# Reading a nanobody interface on a TusA family sulfurtransferase

The starting design was a 119-residue nanobody (VHH) modelled against a sulfurtransferase TusA family protein from Thermoprotei, possibly a single domain of it.

Target sequence: MKVKELDLRHASAGCASHPIIMLSSMMSSIASEGVDEIRIVFREEDIPKDALKLFLSKYNYFVENFEKISEGTLRVVARKRD

Starting design: QVQLVESGGGLVQPGGSLRLSCAASGFTISDYWMYWVRQAPGKGPEWLSHMSPGTGSTKYTDSVKGRFTISRDNAKNTLYLQMNSLKPDDTAVYYCVAIYLWDLDAKYWGQGTQVTVSS

In silico complex, binder last:
Amino acid sequence: MKVKELDLRHASAGCASHPIIMLSSMMSSIASEGVDEIRIVFREEDIPKDALKLFLSKYNYFVENFEKISEGTLRVVARKRD
Amino acid sequence: QVQLVESGGGLVQPGGSLRLSCAASGFTISDYWMYWVRQAPGKGPEWLSHMSPGTGSTKYTDSVKGRFTISRDNAKNTLYLQMNSLKPDDTAVYYCVAIYLWDLDAKYWGQGTQVTVSS
Repeated sequence: MKVKELDLRHASAGCASHPIIMLSSMMSSIASEGVDEIRIVFREEDIPKDALKLFLSKYNYFVENFEKISEGTLRVVARKRD
Repeated sequence: QVQLVESGGGLVQPGGSLRLSCAASGFTISDYWMYWVRQAPGKGPEWLSHMSPGTGSTKYTDSVKGRFTISRDNAKNTLYLQMNSLKPDDTAVYYCVAIYLWDLDAKYWGQGTQVTVSS
């Protein structure tokens, strides 16, 4: 079982200025690597959870749960469905 | 059909100000992540600032923080970038970019507007 963990709360020094750009640039690679489960920590102000859920399903990753880490910050767990 | 048209670029002296506009048609900008991106000759794109859908939360890259201000006018369906204290290093083509809230791969670019800051 291959798991990919992402933390989209990073300071944006030298990278794309918004977590959406970072995430969308990575998804093709993640899917092609045969990743079975994705775990993402993110701020709701950066990406609304329903938009993230829909986006992940486009790549066949289906949300198991969202867990509140702190105020305005969630962790999502999504698993690939074949 | 989605269209973004930038305007307001031009030649300005160091220390001057410009206000860029991005008129959007075919969609409602408050449903989109709205970005300003610039590209100087021979360099990769630099993502300067953005405005989130709905609430309109803003973020800026360090090189423009405190000098540039992003804003929007939902009634005119227009995004703005107020650029103050311009430096020669700000010389670039400036693009407006929209990313659809409900399809994060759907990205739309304007044609760009040239900003030239000459000493």

The nanobody sat across target helices and their neighbouring loops. In its CDR3 loop, I99, L101, W102 and L104 covered a largely nonpolar surface that included target I20, I21, P48, A51, L54 and F55. Binder D103, D105 and K107 supplied polar contacts, while binder Y35 and H50 met target H18. Residues are numbered sequentially along each chain, not by an antibody scheme.

Nothing was measured in a laboratory: every structure and every outcome came from a predictive model.

## 1. K107V

The CDR3 mutation K107V was predicted to be damaging relative to the starting design. Lysine had rested against target I21 and hydrogen-bonded to target S24, whereas the mutant could not be placed with confidence. Valine is shorter and has no polar tip, so it probably could not do both jobs.

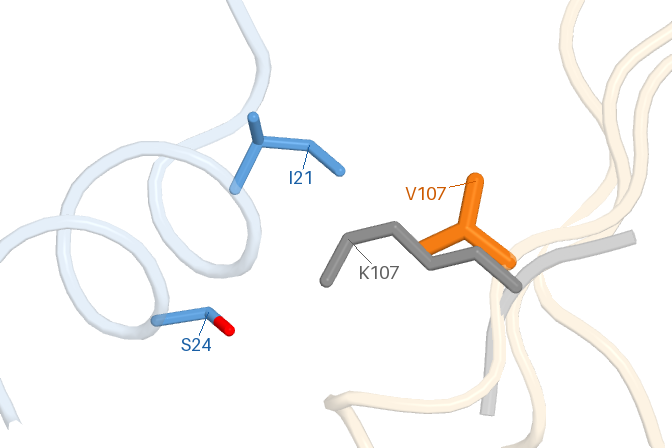
K107V beside target I21 and S24, with the old side chain in gray, the new one in orange and target residues in blue. Throughout, dashed lines are the polar contacts of just the one model drawn; the discussion ignores those that don't recur across predictions.

## 2. D103N

With D103N in CDR3, predicted binding was reduced. Aspartate had formed a salt bridge with target K58, and the model found no reliable arrangement for the mutant. Asparagine is nearly the same size but neutral, which suggests that the charge mattered.

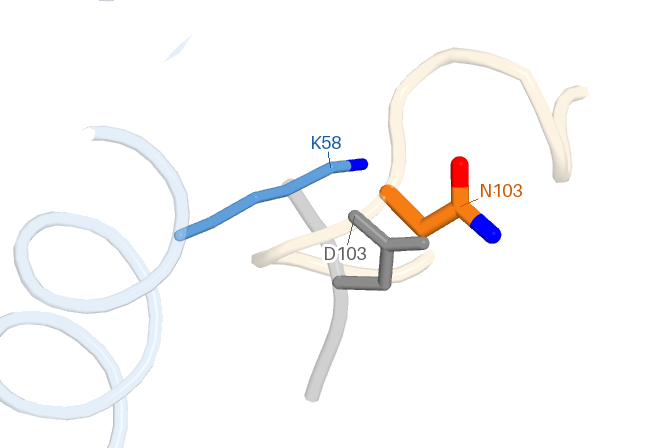
D103N shown with target K58.

## 3. Y35F

The CDR1 mutation Y35F was predicted to be advantageous, and this mutant became the running best. Tyrosine had both touched and hydrogen-bonded to target H18. Phenylalanine gave up the bond but stayed against H18 and also met target I20 and I21, while binder framework residue W47 gained contact with target A16. Removing the hydroxyl may have suited the ring to its nonpolar neighbours.

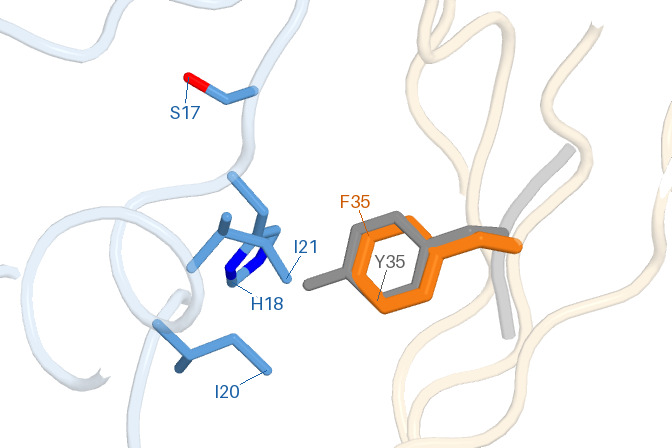
Y35F among target S17, H18, I20 and I21.

## 4. L104P

Adding L104P in CDR3 made the Y35F design less likely to bind, by the model. Leucine had lain against target I20 and F55; with proline, the binder's position was uncertain. Proline has less reach and constrains the backbone, and either property could have disturbed the fit.

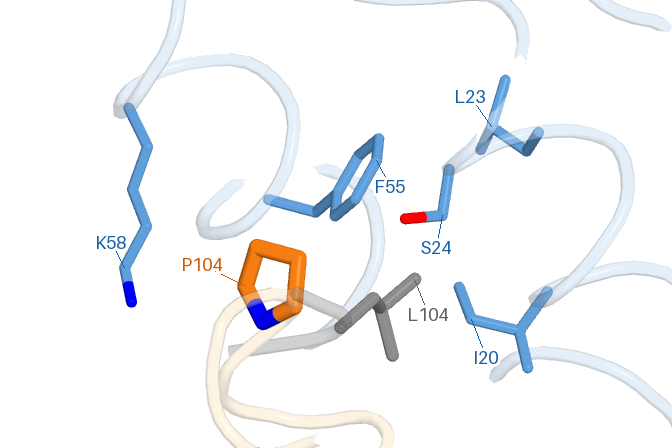
L104P with target I20, L23, S24, F55 and K58.

## 5. L104T

At the same position, L104T was predicted to be severely damaging. No dependable model of the complex emerged to show what replaced leucine's contacts with target I20 and F55. Threonine is smaller and carries a hydroxyl, probably a poor match for these hydrophobic partners.

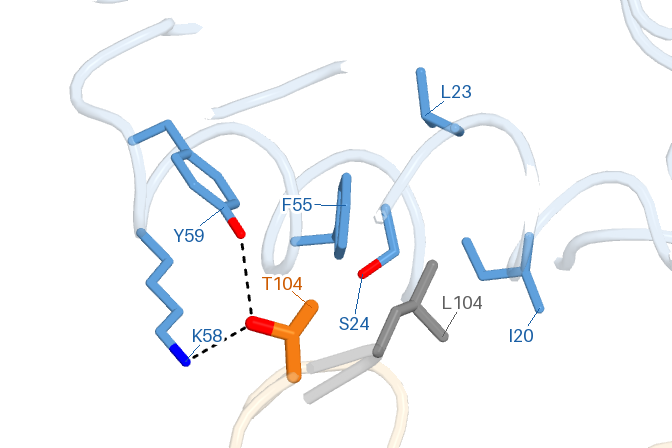
L104T with nearby target residues, including I20, L23 and F55.

## 6. D105Y

Predicted binding was greatly reduced by D105Y in CDR3. In the running best, aspartate touched target F55, formed a salt bridge with target K58 and hydrogen-bonded to target Y59. The mutant had no trustworthy placement. A bulky, neutral ring presumably could not stand in for a compact carboxylate.

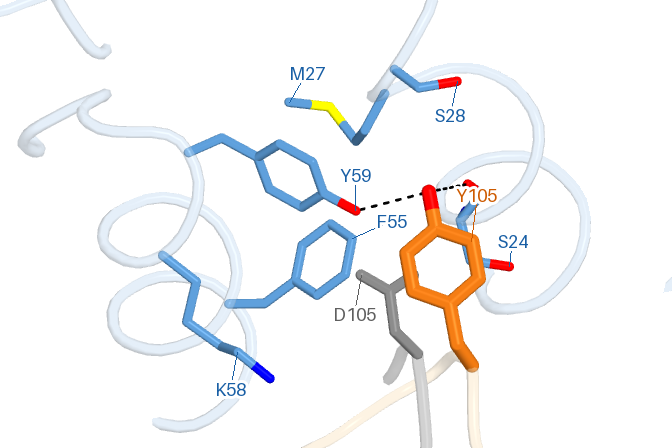
D105Y with target S24, M27, S28, F55, K58 and Y59.

## 7. D103Q

The CDR3 mutant D103Q was less likely to bind than the running best, by the model. The salt bridge to target K58 gave way to a glancing contact, and binder D105 lost its hydrogen bond to target Y59. As with asparagine, a neutral amide seemed an inadequate substitute for the charge.

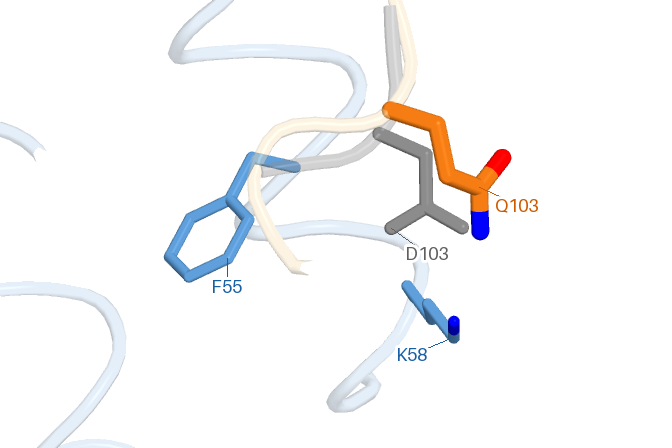
D103Q beside target F55 and K58.

## 8. L101K

L101K, in CDR3, was predicted to be damaging. Leucine had sat against target P48 and A51, which lysine only grazed, and neighbouring binder W102 lost contact with target A51 and L54. This small nonpolar patch probably offered little to compensate a charged group for leaving water.

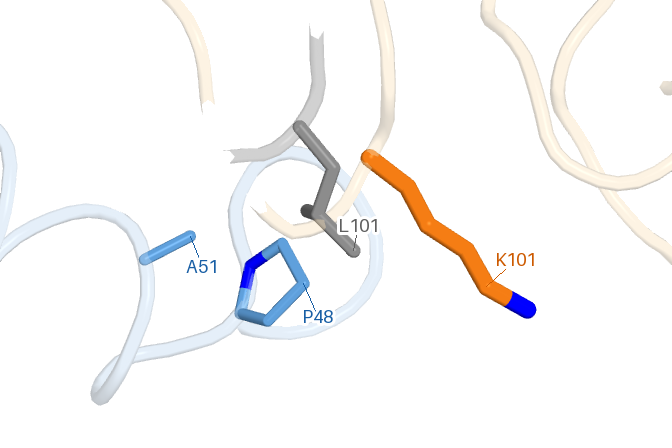
L101K next to target P48 and A51.

## 9. L101E

With the opposite charge, L101E, predicted binding was also reduced. Glutamate hardly engaged leucine's partners, target P48 and A51, and binder W47 lost contact with target A16. Since both charges fared poorly, the likelier problem was the loss of hydrophobic contact.

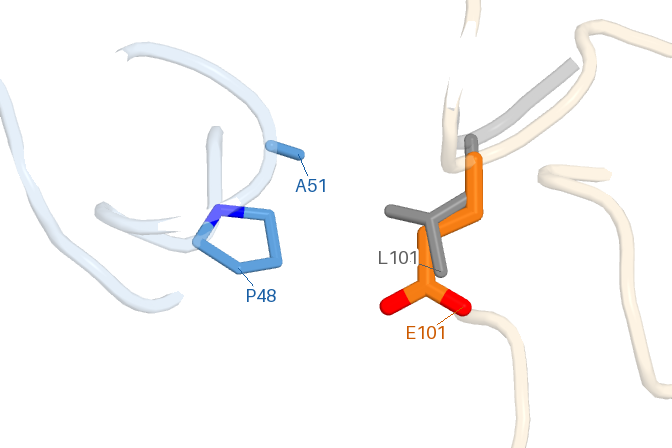
L101E next to target P48 and A51.

## 10. L104I

Predicted binding was improved by L104I in CDR3, which joined Y35F in the running best. Isoleucine kept leucine's contacts with target I20 and F55 and added target S24, to which binder D105 now hydrogen-bonded. The two side chains are isomers, so the gain plausibly came from shape: moving the branch point may have seated the loop more snugly.

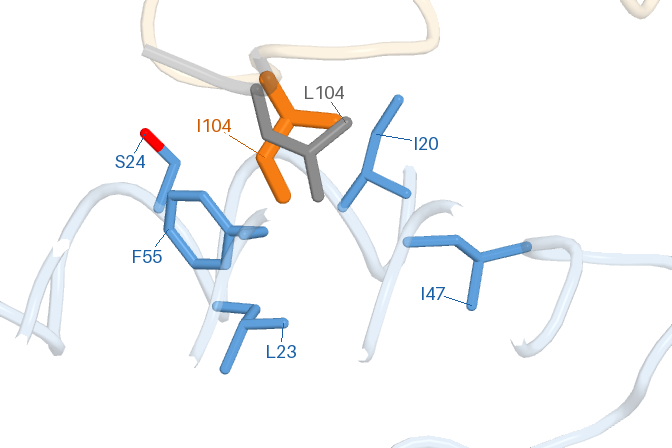
L104I among target I20, L23, S24, I47 and F55.

## 11. I99N

The CDR3 mutation I99N left the design far less likely to bind, by the model. Isoleucine had nestled against target I20 and I21, and the mutant could not be positioned reliably. Asparagine's amide needs hydrogen-bond partners that those hydrocarbon side chains cannot supply, which may explain the cost.

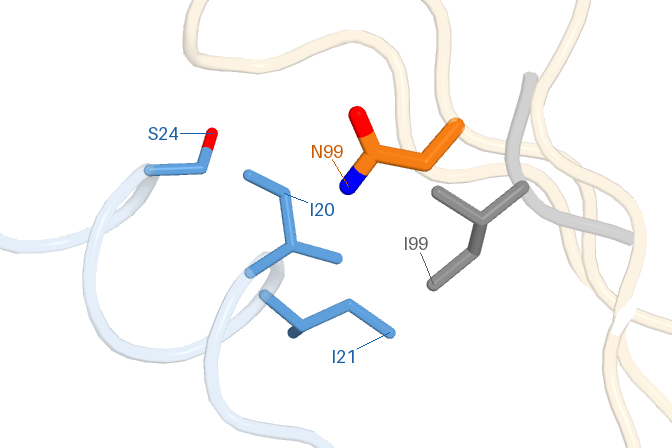
I99N with target I20, I21 and S24.

## 12. I104M

I104M was predicted to be tolerated, with little change either way, and the running best kept isoleucine in this CDR3 position. Methionine retained contact with target I20 and F55 but traded target S24 for A51, and binder D105 lost its hydrogen bond to S24. The site appeared to accept different sizeable hydrophobic side chains, and that bond seemed dispensable here.

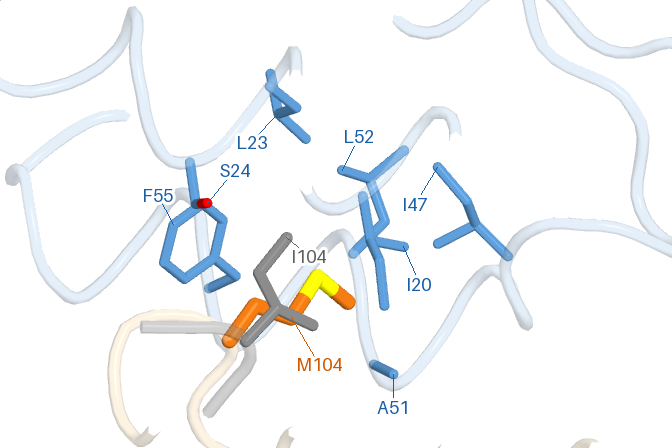
I104M with surrounding target residues, including I20, S24, A51 and F55.

## 13. F35L

In CDR1, F35L was predicted to be strongly damaging. In the running best, phenylalanine's steady partner was now target H18. Leucine touched both H18 and target I21, and binder W33 gained contact with target D46, so the contacts did not explain the result. A flat aromatic ring may suit the histidine better than a branched chain does.

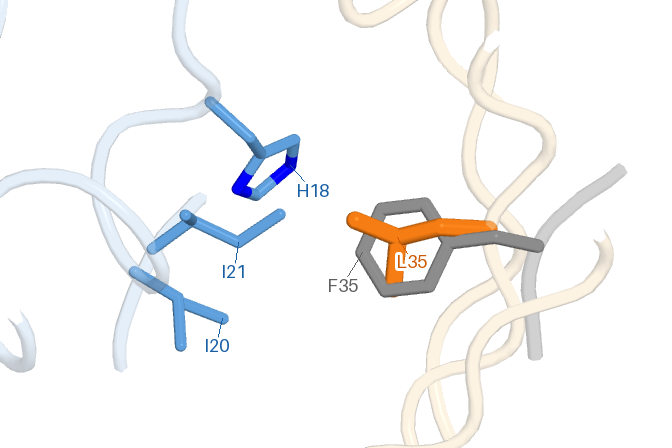
F35L beside target H18, I20 and I21.

## 14. W102L

With W102L in CDR3, predicted binding was sharply reduced. Tryptophan had spread over target D50, A51 and L54, while the mutant yielded no convincing complex. Leucine is also hydrophobic, but was probably too small to cover that stretch of helix.

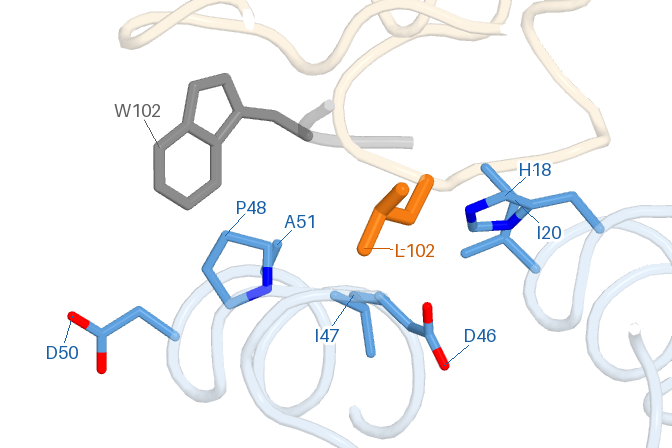
W102L laid onto the earlier design's pose, with target residues including P48, D50 and A51.

## 15. D103P

By the model, the CDR3 mutant D103P was much less likely to bind. It removed the carboxylate that paired with target K58 and left the binder's placement unresolved. The penalty was larger than those seen earlier for the amides, perhaps because proline also restricted the loop's backbone.

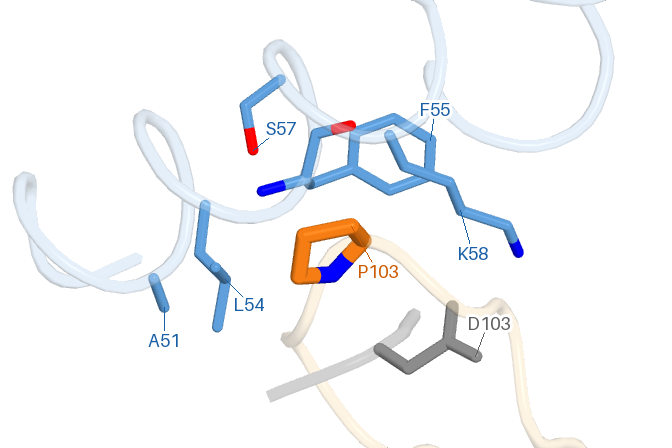
D103P overlaid on the earlier design's pose, with target A51, L54, F55, S57 and K58.

## 16. D105L

D105L, in CDR3, was predicted to be highly damaging. Aspartate by now hydrogen-bonded to target S24 and Y59, besides touching target F55 and pairing with target K58. The model could not settle on a position for the mutant. Leucine is branched like aspartate but can make none of those polar interactions, a likely reason for the drop.

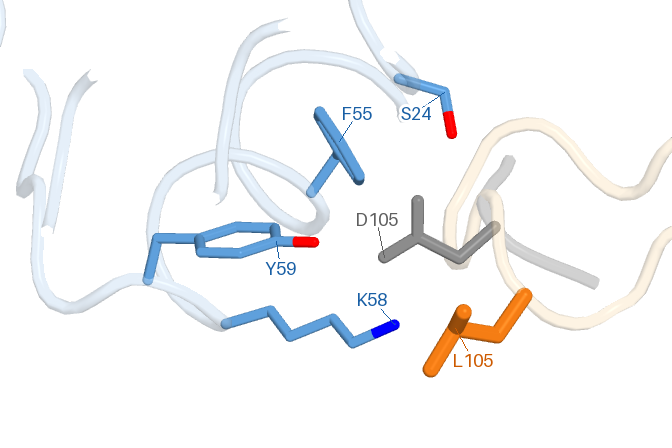
D105L laid onto the earlier design's pose, with target S24, F55, K58 and Y59.

## 17. S30T

The CDR1 mutation S30T made the design more likely to bind, by the model, and was carried forward with Y35F and L104I. Neither serine nor threonine touched the target consistently, so direct contacts did not account for the gain. An indirect effect on the loop's shape was one possibility.

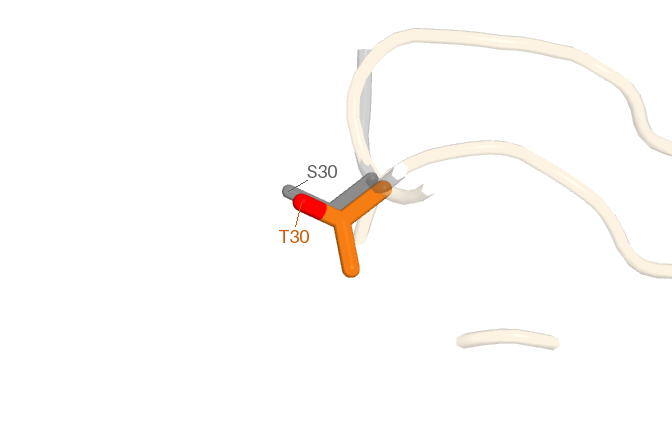
S30T, with no target residue close enough to be drawn.

## 18. W102L

Repeated on the running best that now carried T30, W102L was again predicted to be severely damaging. Tryptophan had still covered target D50, A51 and L54, and the mutant's placement was again uncertain. The repeat strengthened the inference that the broad ring mattered.

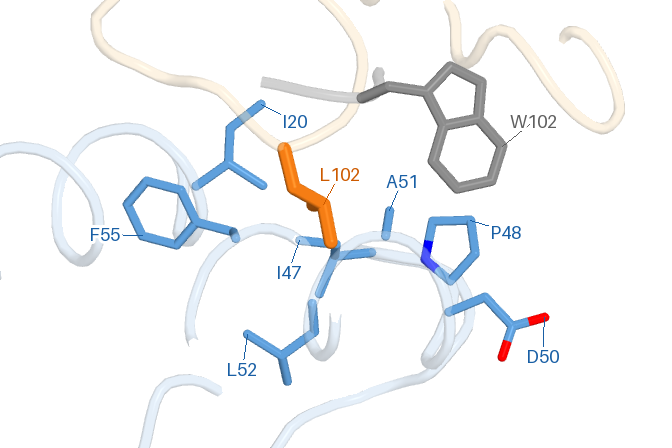
W102L overlaid on the earlier design's pose, with target residues including D50, A51 and F55.

## 19. D105Y

When D105Y was retried on this running best, predicted binding was once more greatly reduced. Aspartate had engaged target S24, F55, K58 and Y59, whereas tyrosine gave no reliable complex. The mutations gained since its earlier test had apparently not eased the need for a small, charged residue here.

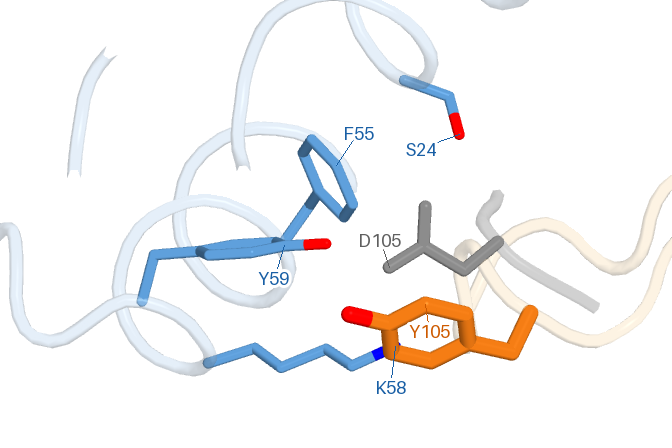
D105Y laid onto the earlier design's pose, with target S24, F55, K58 and Y59.

## The resulting design

The best design overall carried S30T, Y35F and L104I. Its predicted binding was much improved over the start, although the modelled interface was only moderately confident.

Final design: QVQLVESGGGLVQPGGSLRLSCAASGFTITDYWMFWVRQAPGKGPEWLSHMSPGTGSTKYTDSVKGRFTISRDNAKNTLYLQMNSLKPDDTAVYYCVAIYLWDIDAKYWGQGTQVTVSS

In this model, binder I104 lay among target I20, L23, S24, I47 and F55. Binder K59, in CDR2, formed salt bridges with target E45 and D46 that had not appeared at the start and could not be assigned to any one mutation.

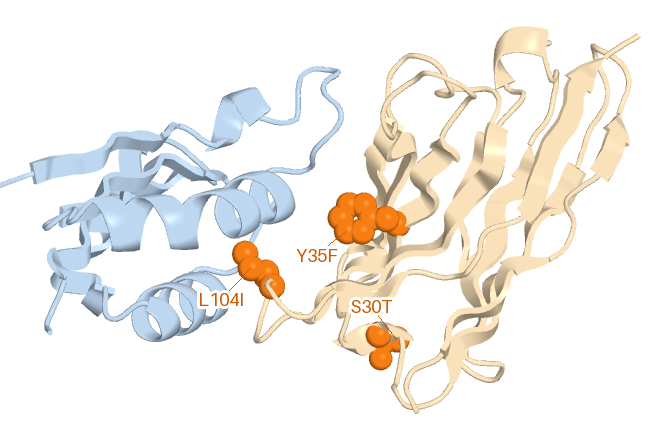
The whole final complex, with the target in pale blue, the binder in pale orange and the side chains changed by S30T, Y35F and L104I as orange spheres.

## What this target wants from a binder

The predictions favored hydrophobic cover for the target's nonpolar surface, supplied mostly by CDR3. That meant isoleucine at binder position 99 against target I20 and I21, leucine at 101 against target P48 and A51, and tryptophan at 102 across target D50, A51 and L54. Binder position 104 did best with isoleucine or methionine facing target I20 and F55. In CDR1, position 35 did best with phenylalanine beside target H18, and threonine was preferred to serine at 30 for no clear structural reason.

Alongside that surface, the predictions favored aspartates at binder 103 and 105, both paired with target K58, and lysine over valine at 107, near target S24. Binder W33, W47, H50 and K59 also contacted the target but were never varied, so their preferences remained unknown.

The changes to avoid, by the model, were polar or charged side chains at binder 99, 101 and 104, loss of the negative charge at 103 or 105, proline at 103 or 104, and leucine in place of the aromatic rings at 35 and 102.